# Tuning an antibody against a Mucilaginibacter DUF2116 protein

The surface covered by this antibody Fv combined a highly charged loop with neighbouring strands bearing hydrophobic side chains, an arginine and glutamates. It belonged to a DUF2116 family Zn-ribbon domain-containing protein from Mucilaginibacter. All structures and binding effects described here were predicted by a model, and none is an experimental finding.

Target sequence: MIPDDLNNTNEKACLECGQPLGAGRDDRKFCNDICRTAYNNRRRKDNQKEPEADHRDSPNFRKIYEILLSNRELLMMHSLYKDEPYMLRDLLGKGLNLKYFTSQYEMPEVGTFNFCFDYGYHITSTGRVYIEENVQEIFC

Starting antibody: VH: QVQLVQSGAEVKKPGASVKVSCKASGYLKASDKIHWVRQAPGQGLEWMGRIDIYFGSTKYAPRLQDRVTMTRDTSTSTVYMELSSLRSEDTAVYYCARLNLENDEYWGQGTTVTVSS VL: DVVMTQSPLSLPVTLGQPASISCKSSQSLLLSDGTSYLNWFQQRPGQSPRRLIYEGSNRDSGVPDRFSGSGSGTDFTLKISRVEAEDVGVYYCMQNYFRPHTFGQGTRLEIK

The predicted pose of the binder on its target:
């Protein structure tokens, strides 16, 4: 682990109050017993509501956003080197996720394009994948 | 049957730009892509790039990427190829071609562009 | 860029005899479904190019069955089973798998 600058960092904070922990053991999680007790009591109450930190930083929302970005980068990078087409199995092997997209077009005589932002794909019945860019999917 | 009709011959000086049109006289499918290919006198064929009719997205040959622009006007079924900063080596016949993934291709008649001082 | 190398570059043929043109790609054009993104074009004197063969071996619409394409990956062949006078022209192979698409140098077919 390389800290950006000494010492210590943007990285270690009390799990309850958010204050920097400063010098101390690497496994220190709380600045004092009051914070530890409050944190543990808050977690015991979770049977009636979700923790506020989990809701605000829900990994599901962030994960979905990152999947969309990862899909977009994959589609863009593949479109730079080959004109057409790709095999679906190859793109799936590289991490293309088919569950999430930002928009969907039904293109006449072709079929469905799923867009992850400005890059989209169409999957044929034979498992070929066509990649296209549509800048209209990005608005300022 | 689709026909591709290109604009007429052009004579240009070095450093100028040329814009060649390619008009489809029939139905263009949403899946159609229009390619541009050029042929210098006595030489072989060079792919310049292509434009997708539905999305308008373009792919260019890397060595031309800074000088070529392709656009389309779906209301007139016309595609344009513009090449800037012309040099004598750009003297060629410029062809547009329609490609469909499943079947027929059609070529324009060619547009002669002559770059001379 | 993918280099497409044709041989021969000049091909004089007697009417009614077969002709064969070789094309080699510097990179494999093979997709995982077994197709190869290799095309053959004919350019008659003074005319625009015309595609004869796509995806390695499929004849385009209206192309006579005396034209056939074979090969896979990096090595491809165009054959004309019986050359006719109308077959005079230049033949190009072309790959459309990688950007930029690239053509071979051309093979000039002439009648002896």
């Amino acid at each position: 682990m390389i800290p950006d600058d000494l010492n210590n960092t943007n990285e270690k904070a009390c799990l309850e109050c958010g204050q920097p922990l400063g010098a101390g053991r690497d496994d220190r999680k709380f600045c004092n017993d009051i914070c530890r007790t409050a944190y543990n009591n808050r977690r015991r109450k979770d049977n009636q509501k979700e923790p506020e930190a989990d809701h605000r930083d829900s990994p599901n929302f962030r994960k979905i956003y990152e999947i969309l970005l990862s899909n977009r980068e994959l589609l863009m990078m593949h479109s730079l080197y080959k004109d057409e087409p790709y095999m679906l199995r190859d793109l799936l092997g590289k991490g293309l996720n088919l569950k999430y997209f930002t928009s969907q077009y039904e293109m006449p005589e072709v079929g469905t394009f799923n867009f992850c932002f400005d890059y989209g794909y169409h999957i044929t019945s034979t498992g070929r994948v066509y990649i296209e860019e549509n800048v209209q999917e990005i608005f300022c | 049957q689709v026909q591709l009709v290109q604009s007429g011959a052009e004579v240009k000086k070095p450093g100028a730009s040329v814009k060649v049109s390619c008009k489809a006289s029939g139905y263009l499918k949403a899946s159609d892509k229009i390619h541009w290919v050029r042929q210098a006198p006595g030489q072989g064929l060079e792919w310049m790039g292509r434009i997708d009719i539905y999305f308008g997205s373009t792919k260019y040959a890397p060595r031309l990427q800074d000088r070529v622009t392709m656009t389309r006007d779906t209301s007139t079924s016309t595609v344009y190829m513009e090449l800037s900063s012309l040099r004598s080596e750009d003297t060629a016949v410029y062809y547009c071609a329609r490609l469909n993934l499943e079947n027929d291709e059609y070529w324009g008649q060619g547009t002669t562009v002559t770059v001379s001082s | 860029d993918v280099v497409m190398t044709q041989s021969p570059l000049s091909l004089p043929v007697t009417l009614g005899q077969p002709a064969s043109i070789s094309c080699k790609s510097s990179q494999s054009l093979l997709l995982s479904d077994g197709t190869s993104y290799l095309n053959w074009f004919q350019q008659r004197p003074g005319q625009s190019p015309r595609r004869l063969i796509y995806e390695g071996s499929n004849r385009d619409s209206g192309v006579p069955d005396r034209f056939s394409g074979s090969g896979s990956g990096t090595d491809f062949t165009l054959k004309i089973s019986r050359v006719e006078a109308e077959d005079v022209g230049v033949y190009y192979c072309m790959q459309n798998y990688f950007r930029p698409h690239t053509f071979g140098q051309g093979t000039r077919l002439e009648i002896k």

Residues were numbered sequentially along each chain, without an antibody numbering scheme. At the start, light-chain CDR-L3 lay along the target loop from Leu80 to Asp83, while light-chain Asp33 and Glu55 paired with target Arg128. Heavy-chain Phe55 rested against target Met107, Phe113 and Phe115, and heavy-chain Lys33 bridged target Glu84 and Glu132. Each round mutated the current lead, meaning the best design so far.

## Round 1: light-chain Asp33Val

Light-chain Asp33Val made predicted binding far weaker, and the starting design stayed the lead. The aspartate, in CDR-L1, had touched target Met87 and formed a salt bridge with Arg128. The model could not place the variant reliably, plausibly because valine cannot replace that charge pairing.

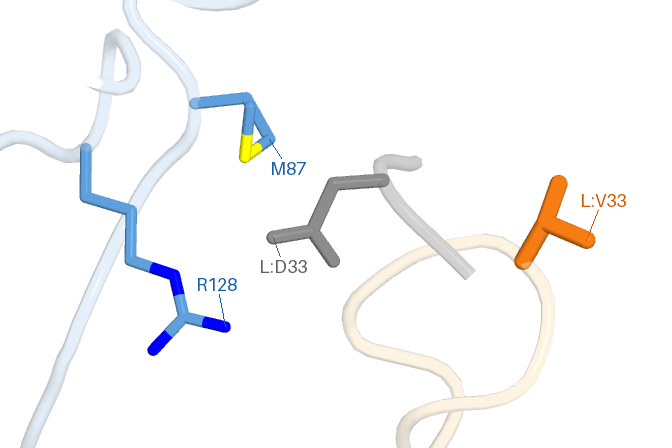
Light-chain Asp33Val laid onto the earlier pose near target Met87 and Arg128, with the old side chain gray, the new one orange and target residues blue. Here and below, any dashes link polar atoms that lie close in one sampled model; a bond that most other predictions lack is treated as absent in the text.

## Round 2: light-chain Tyr97Asp

Light-chain Tyr97Asp ranked higher and became the current lead. In CDR-L3, tyrosine had packed against target Lys82 and hydrogen-bonded to it. Aspartate formed a salt bridge instead and kept the backbone hydrogen bond with target Asp83. Matching the lysine's charge apparently outweighed a lost hydrogen bond between light-chain Thr35 and target Arg128.

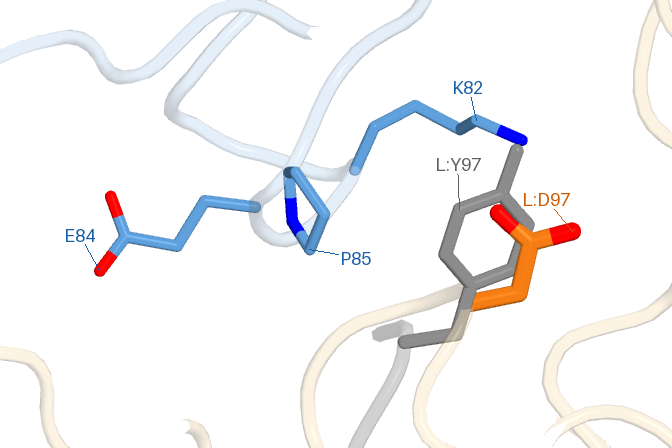
Light-chain Tyr97Asp beside target Lys82, Glu84 and Pro85.

## Round 3: light-chain Asp97Asn + Phe98Met + Arg99Lys

Light-chain Asp97Asn + Phe98Met + Arg99Lys was predicted to diminish binding and was dropped. Neutral asparagine gave up the salt bridge to target Lys82, and methionine contacted target Tyr81 instead of Lys82. Lysine kept arginine's pairing with target Asp83 but held less of the loop's backbone. The lost charge was a plausible cause, though no mutation was isolated.

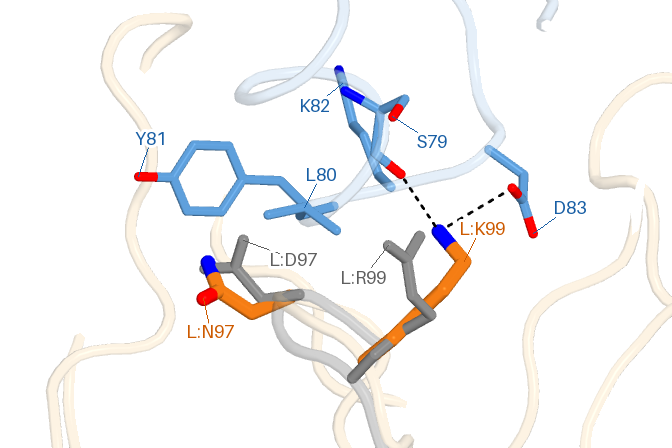
Light-chain Arg99Lys + Asp97Asn along target Ser79 to Asp83, with the old binder laid onto the new pose.

## Round 4: light-chain Tyr37Met

Light-chain Tyr37Met left the ranking about the same and was not adopted. Methionine preserved this CDR-L1 position's packing against target Pro85 but lost the hydrogen bonds to that residue's backbone and to Arg128. Light-chain Thr35 regained its bond to the arginine, perhaps compensating.

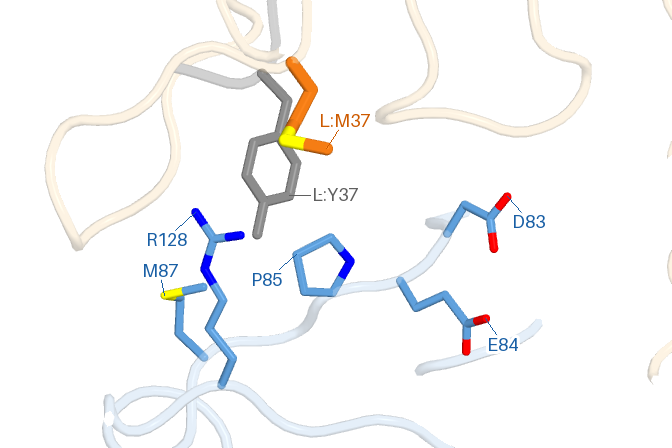
Light-chain Tyr37Met near target Glu84, Pro85, Met87 and Arg128.

## Round 5: heavy-chain Ser31Phe + Ser57Tyr + light-chain Asp97Tyr

With heavy-chain Ser31Phe + Ser57Tyr + light-chain Asp97Tyr, the antibody was far less likely to bind, by the model, and the lead stood. Heavy-chain Ser31 had grazed target Met107 and Val110, while heavy-chain Ser57 had hydrogen-bonded to target Glu132. No dependable pose emerged. Crowding by the new rings may have compounded the removal of the charge facing target Lys82.

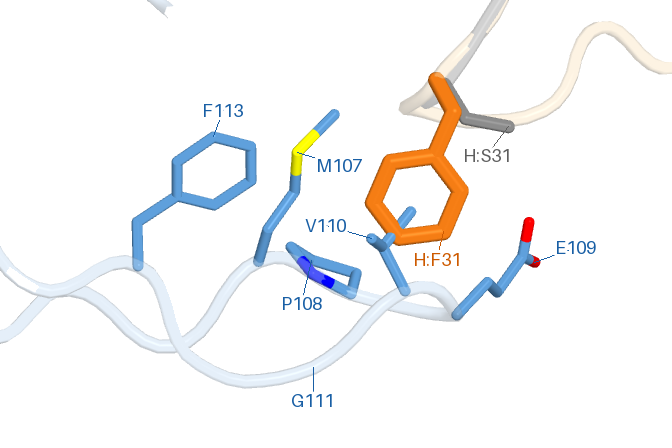
Heavy-chain Ser31Phe laid onto the earlier pose near target Met107 to Gly111 and Phe113.

## Round 6: light-chain Arg99Leu

Predicted binding hardly changed with light-chain Arg99Leu, so the lead was retained. Leucine lost arginine's salt bridge to target Asp83 and its bonds to the Ser79, Leu80 and Lys82 backbone, but kept the backbone bond with Tyr81 and packed along the loop. Heavy-chain Arg50 and Lys59 picked up target Asp83 and Ser79, respectively, possibly offsetting the losses, which included the bridge from heavy-chain Lys33 to target Glu84.

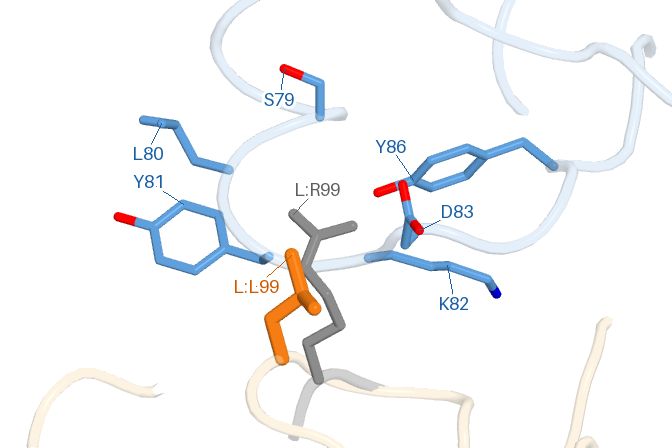
Light-chain Arg99Leu beside target Ser79 to Asp83 and Tyr86.

## Round 7: heavy-chain Lys59Tyr + light-chain Ser32Phe + Glu55Trp

Heavy-chain Lys59Tyr + light-chain Ser32Phe + Glu55Trp ranked far lower and was discarded. In the lead, the lysine had no stable contact, the serine's backbone bonded to target Arg89, and the glutamate paired with target Arg128. The variant's placement was uncertain. As in round 1, Arg128 lost an acidic partner, although added bulk could also have been responsible.

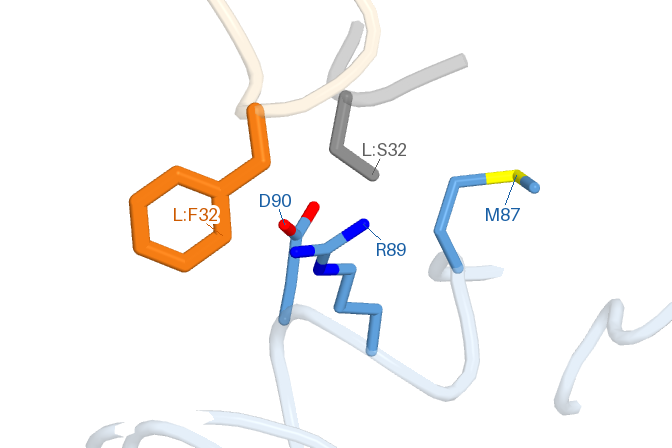
Light-chain Ser32Phe near target Met87, Arg89 and Asp90.

## Round 8: light-chain Phe98Tyr

Light-chain Phe98Tyr was predicted to boost binding and was carried forward. Both rings packed against target Lys82, so the contacts did not explain the gain. The added hydroxyl may simply have suited this polar loop.

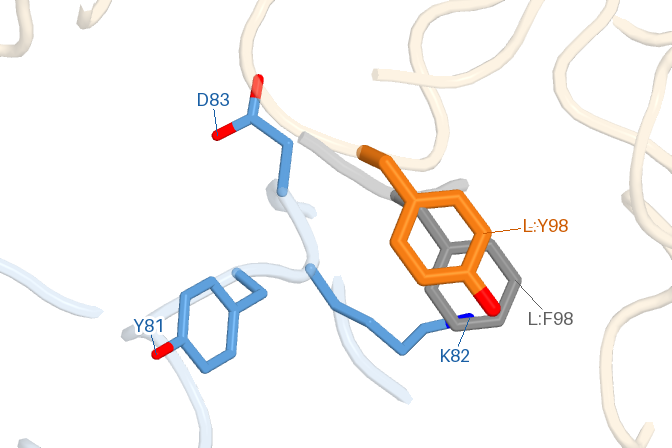
Light-chain Phe98Tyr beside target Tyr81, Lys82 and Asp83.

## Round 9: heavy-chain Leu101Asn

Heavy-chain Leu101Asn ranked about level with the current lead and was set aside. The CDR-H3 leucine had rested on target Pro85, whereas asparagine only brushed Glu84 and Pro85. That hydrophobic contact seemed to contribute little.

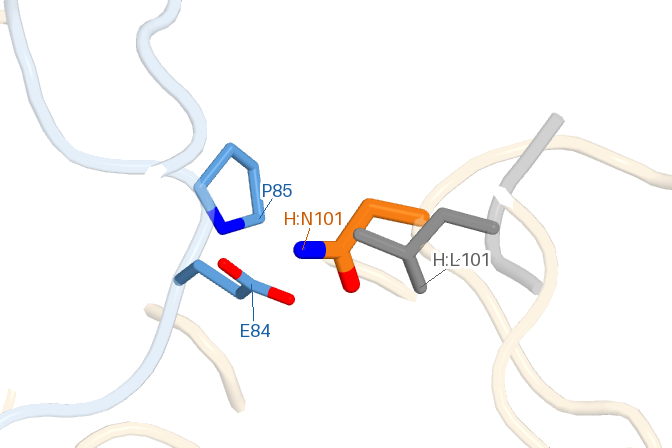
Heavy-chain Leu101Asn near target Glu84 and Pro85.

## Round 10: heavy-chain Tyr54Phe

Heavy-chain Tyr54Phe made little difference to predicted binding and was not kept. This CDR-H2 ring still lay against target Met107 and now also reached Tyr105, suggesting that the hydroxyl was dispensable.

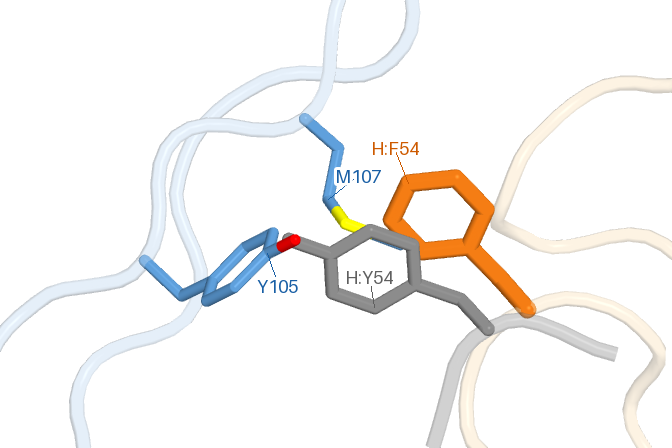
Heavy-chain Tyr54Phe beside target Tyr105 and Met107.

## Round 11: heavy-chain Ile53Val + light-chain Asn96Ser + Arg99Leu

Predicted binding was weaker with heavy-chain Ile53Val + light-chain Asn96Ser + Arg99Leu, leaving the lead in place. Neither isoleucine nor valine steadily touched the target, and leucine behaved as in round 6. Asparagine had grazed target Asp83, whereas serine hydrogen-bonded to Glu84. That glutamate lost its salt bridges to heavy-chain Lys33 and Arg50, and light-chain Leu31 left target Met87. This may have been a poor exchange.

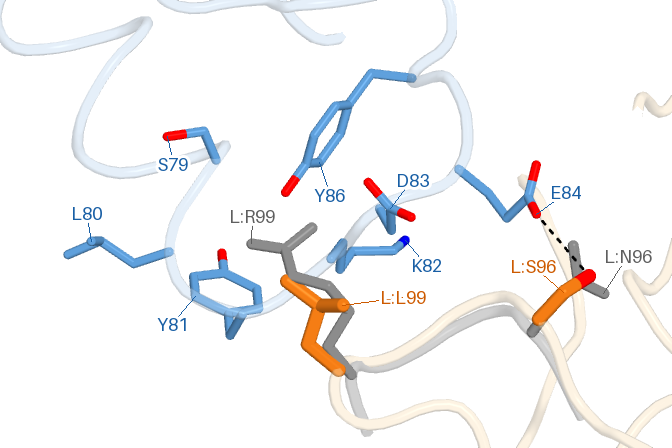
Light-chain Arg99Leu + Asn96Ser along target Ser79 to Glu84 and Tyr86.

## Round 12: heavy-chain Tyr54Phe + Leu101Asn + light-chain Asn96Ser

Heavy-chain Tyr54Phe + Leu101Asn + light-chain Asn96Ser ranked far lower and was rejected. Phenylalanine packed as in round 10, while the new asparagine and serine both hydrogen-bonded to target Glu84. The same Glu84 salt bridges and Met87 contact vanished as in round 11. Each heavy-chain mutation had been neutral alone, so suspicion fell on the serine or the combination, but serine was never tested separately.

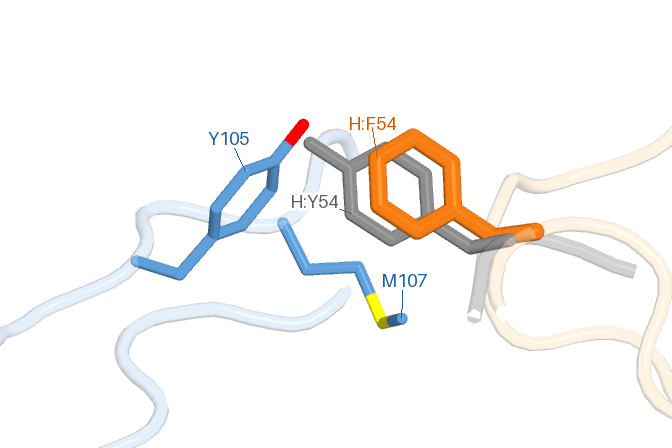
Heavy-chain Tyr54Phe with target Tyr105 and Met107.

## Round 13: light-chain Tyr37Met + Arg99Leu + His101Asn

Light-chain Tyr37Met + Arg99Leu + His101Asn was more likely to bind, by the model, and became the current lead. Methionine kept the packing on target Pro85, leucine lay against target Lys82 and Asp83, and asparagine preserved histidine's hydrogen bond to Asp83. Heavy-chain Arg50 gained a salt bridge to that aspartate, while heavy-chain Ser57 and Lys59 engaged target Glu133 and Ser79, respectively.

The first two mutations had each been neutral on an earlier lead. The gain could therefore have come from His101Asn or from the changes acting together.

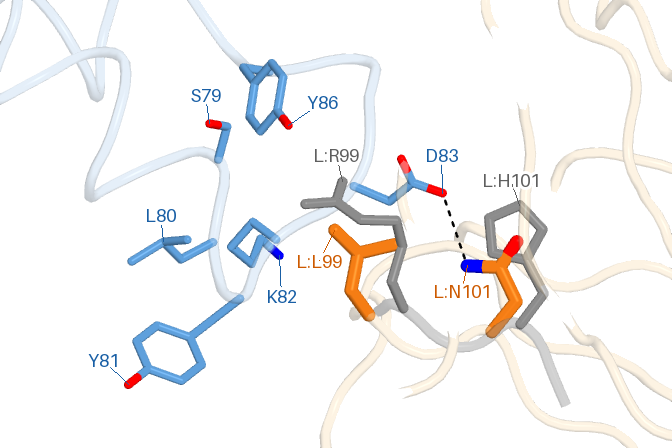
Light-chain Arg99Leu + His101Asn beside target Ser79 to Asp83 and Tyr86.

## Round 14: heavy-chain Leu101Asn

On the new lead, heavy-chain Leu101Asn again left predicted binding essentially unchanged and was passed over. Leucine had only skimmed target Arg128 and Tyr130, and asparagine scarcely reached Pro85, so little seemed to be at stake.

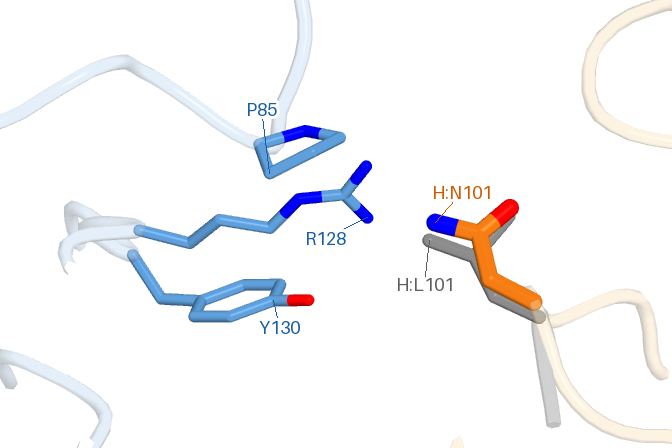
Heavy-chain Leu101Asn near target Pro85, Arg128 and Tyr130.

## Round 15: heavy-chain Ala30Ile

Heavy-chain Ala30Ile roughly tied with the current lead and did not replace it. Both side chains packed against target Met107 from CDR-H1, and the larger one found no additional partner.

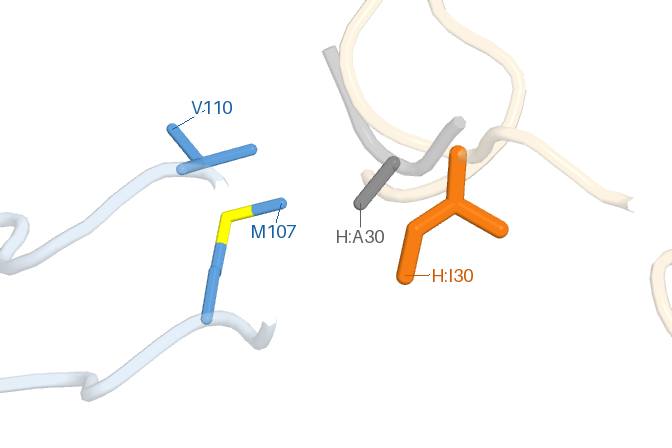
Heavy-chain Ala30Ile beside target Met107 and Val110.

## Round 16: heavy-chain Ala30Thr

The ranking held steady with heavy-chain Ala30Thr, so alanine stayed. Threonine kept the contact with target Met107 and added hydrogen bonds to Glu109 and the Pro108 backbone. Such bonds may have done little more than replace bonds to water.

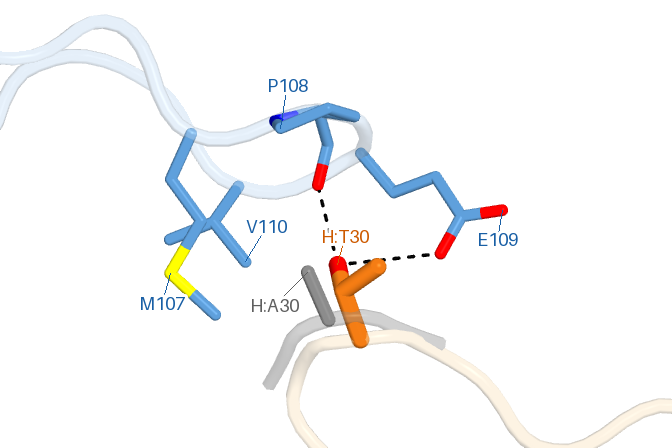
Heavy-chain Ala30Thr along target Met107 to Val110.

## Round 17: light-chain Asn96Lys

Light-chain Asn96Lys was about as likely to bind as the lead, by the model, and was not taken up. Where asparagine had made only glancing contact, lysine formed a salt bridge with target Asp83 and bonded to the Glu84 backbone. The cost of taking a charge out of water may have cancelled the benefit.

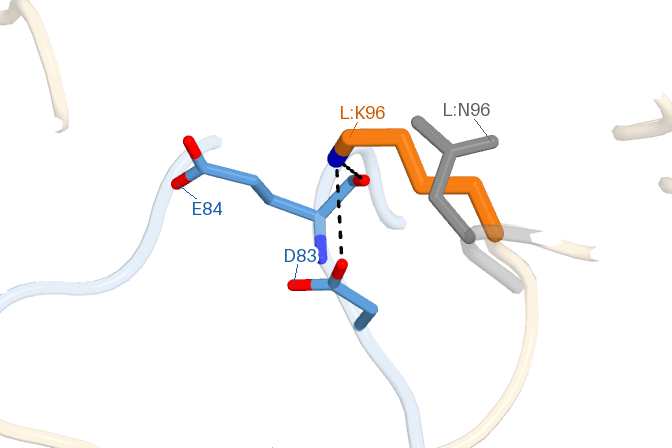
Light-chain Asn96Lys beside target Asp83 and Glu84.

## The best design

The lead from round 13 was best overall: VH: QVQLVQSGAEVKKPGASVKVSCKASGYLKASDKIHWVRQAPGQGLEWMGRIDIYFGSTKYAPRLQDRVTMTRDTSTSTVYMELSSLRSEDTAVYYCARLNLENDEYWGQGTTVTVSS VL: DVVMTQSPLSLPVTLGQPASISCKSSQSLLLSDGTSMLNWFQQRPGQSPRRLIYEGSNRDSGVPDRFSGSGSGTDFTLKISRVEAEDVGVYYCMQNDYLPNTFGQGTRLEIK

It carried light-chain Tyr37Met + Tyr97Asp + Phe98Tyr + Arg99Leu + His101Asn with an unchanged heavy chain. It ranked far higher than the start, and its interface was confidently predicted.

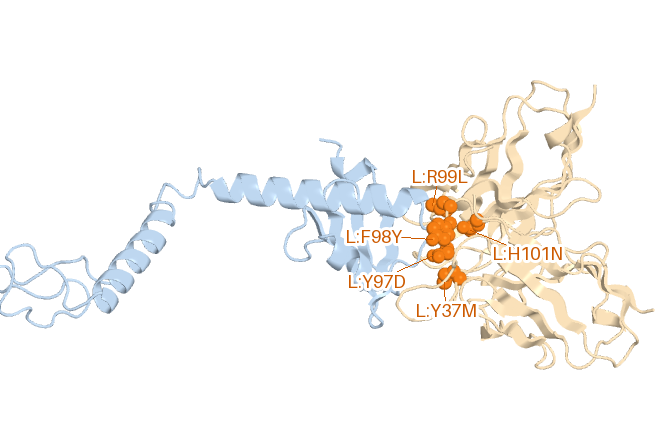
The whole final complex, with the target pale blue, the antibody pale orange and the side chains that differ from the start as orange spheres.

## What this target wants from a binder

Along the target's charged loop, the predictions favored light-chain Asp97 to pair with target Lys82 and light-chain Tyr98 to pack against it. They also favored, as a set, hydrophobic light-chain Met37 and Leu99 with polar Asn101, leaving heavy-chain Arg50 to pair with target Asp83.

On the strands, the preferred design kept acidic light-chain Asp33 and Glu55 around target Arg128. Aromatic heavy-chain Tyr54 and Phe55 covered the patch around target Met107, while basic heavy-chain Lys33 and small, polar Ser57 met target Glu132. Heavy-chain Lys33, Arg50 and Phe55 were never mutated, so their importance was inferred from contacts alone.

The predictions disfavored variants that removed an acid facing target Arg128 or Lys82, introduced several bulky aromatics together, or combined light-chain Asn96Ser with other mutations. Extra contacts from heavy-chain Thr30 or light-chain Lys96 were tolerated but brought no predicted gain.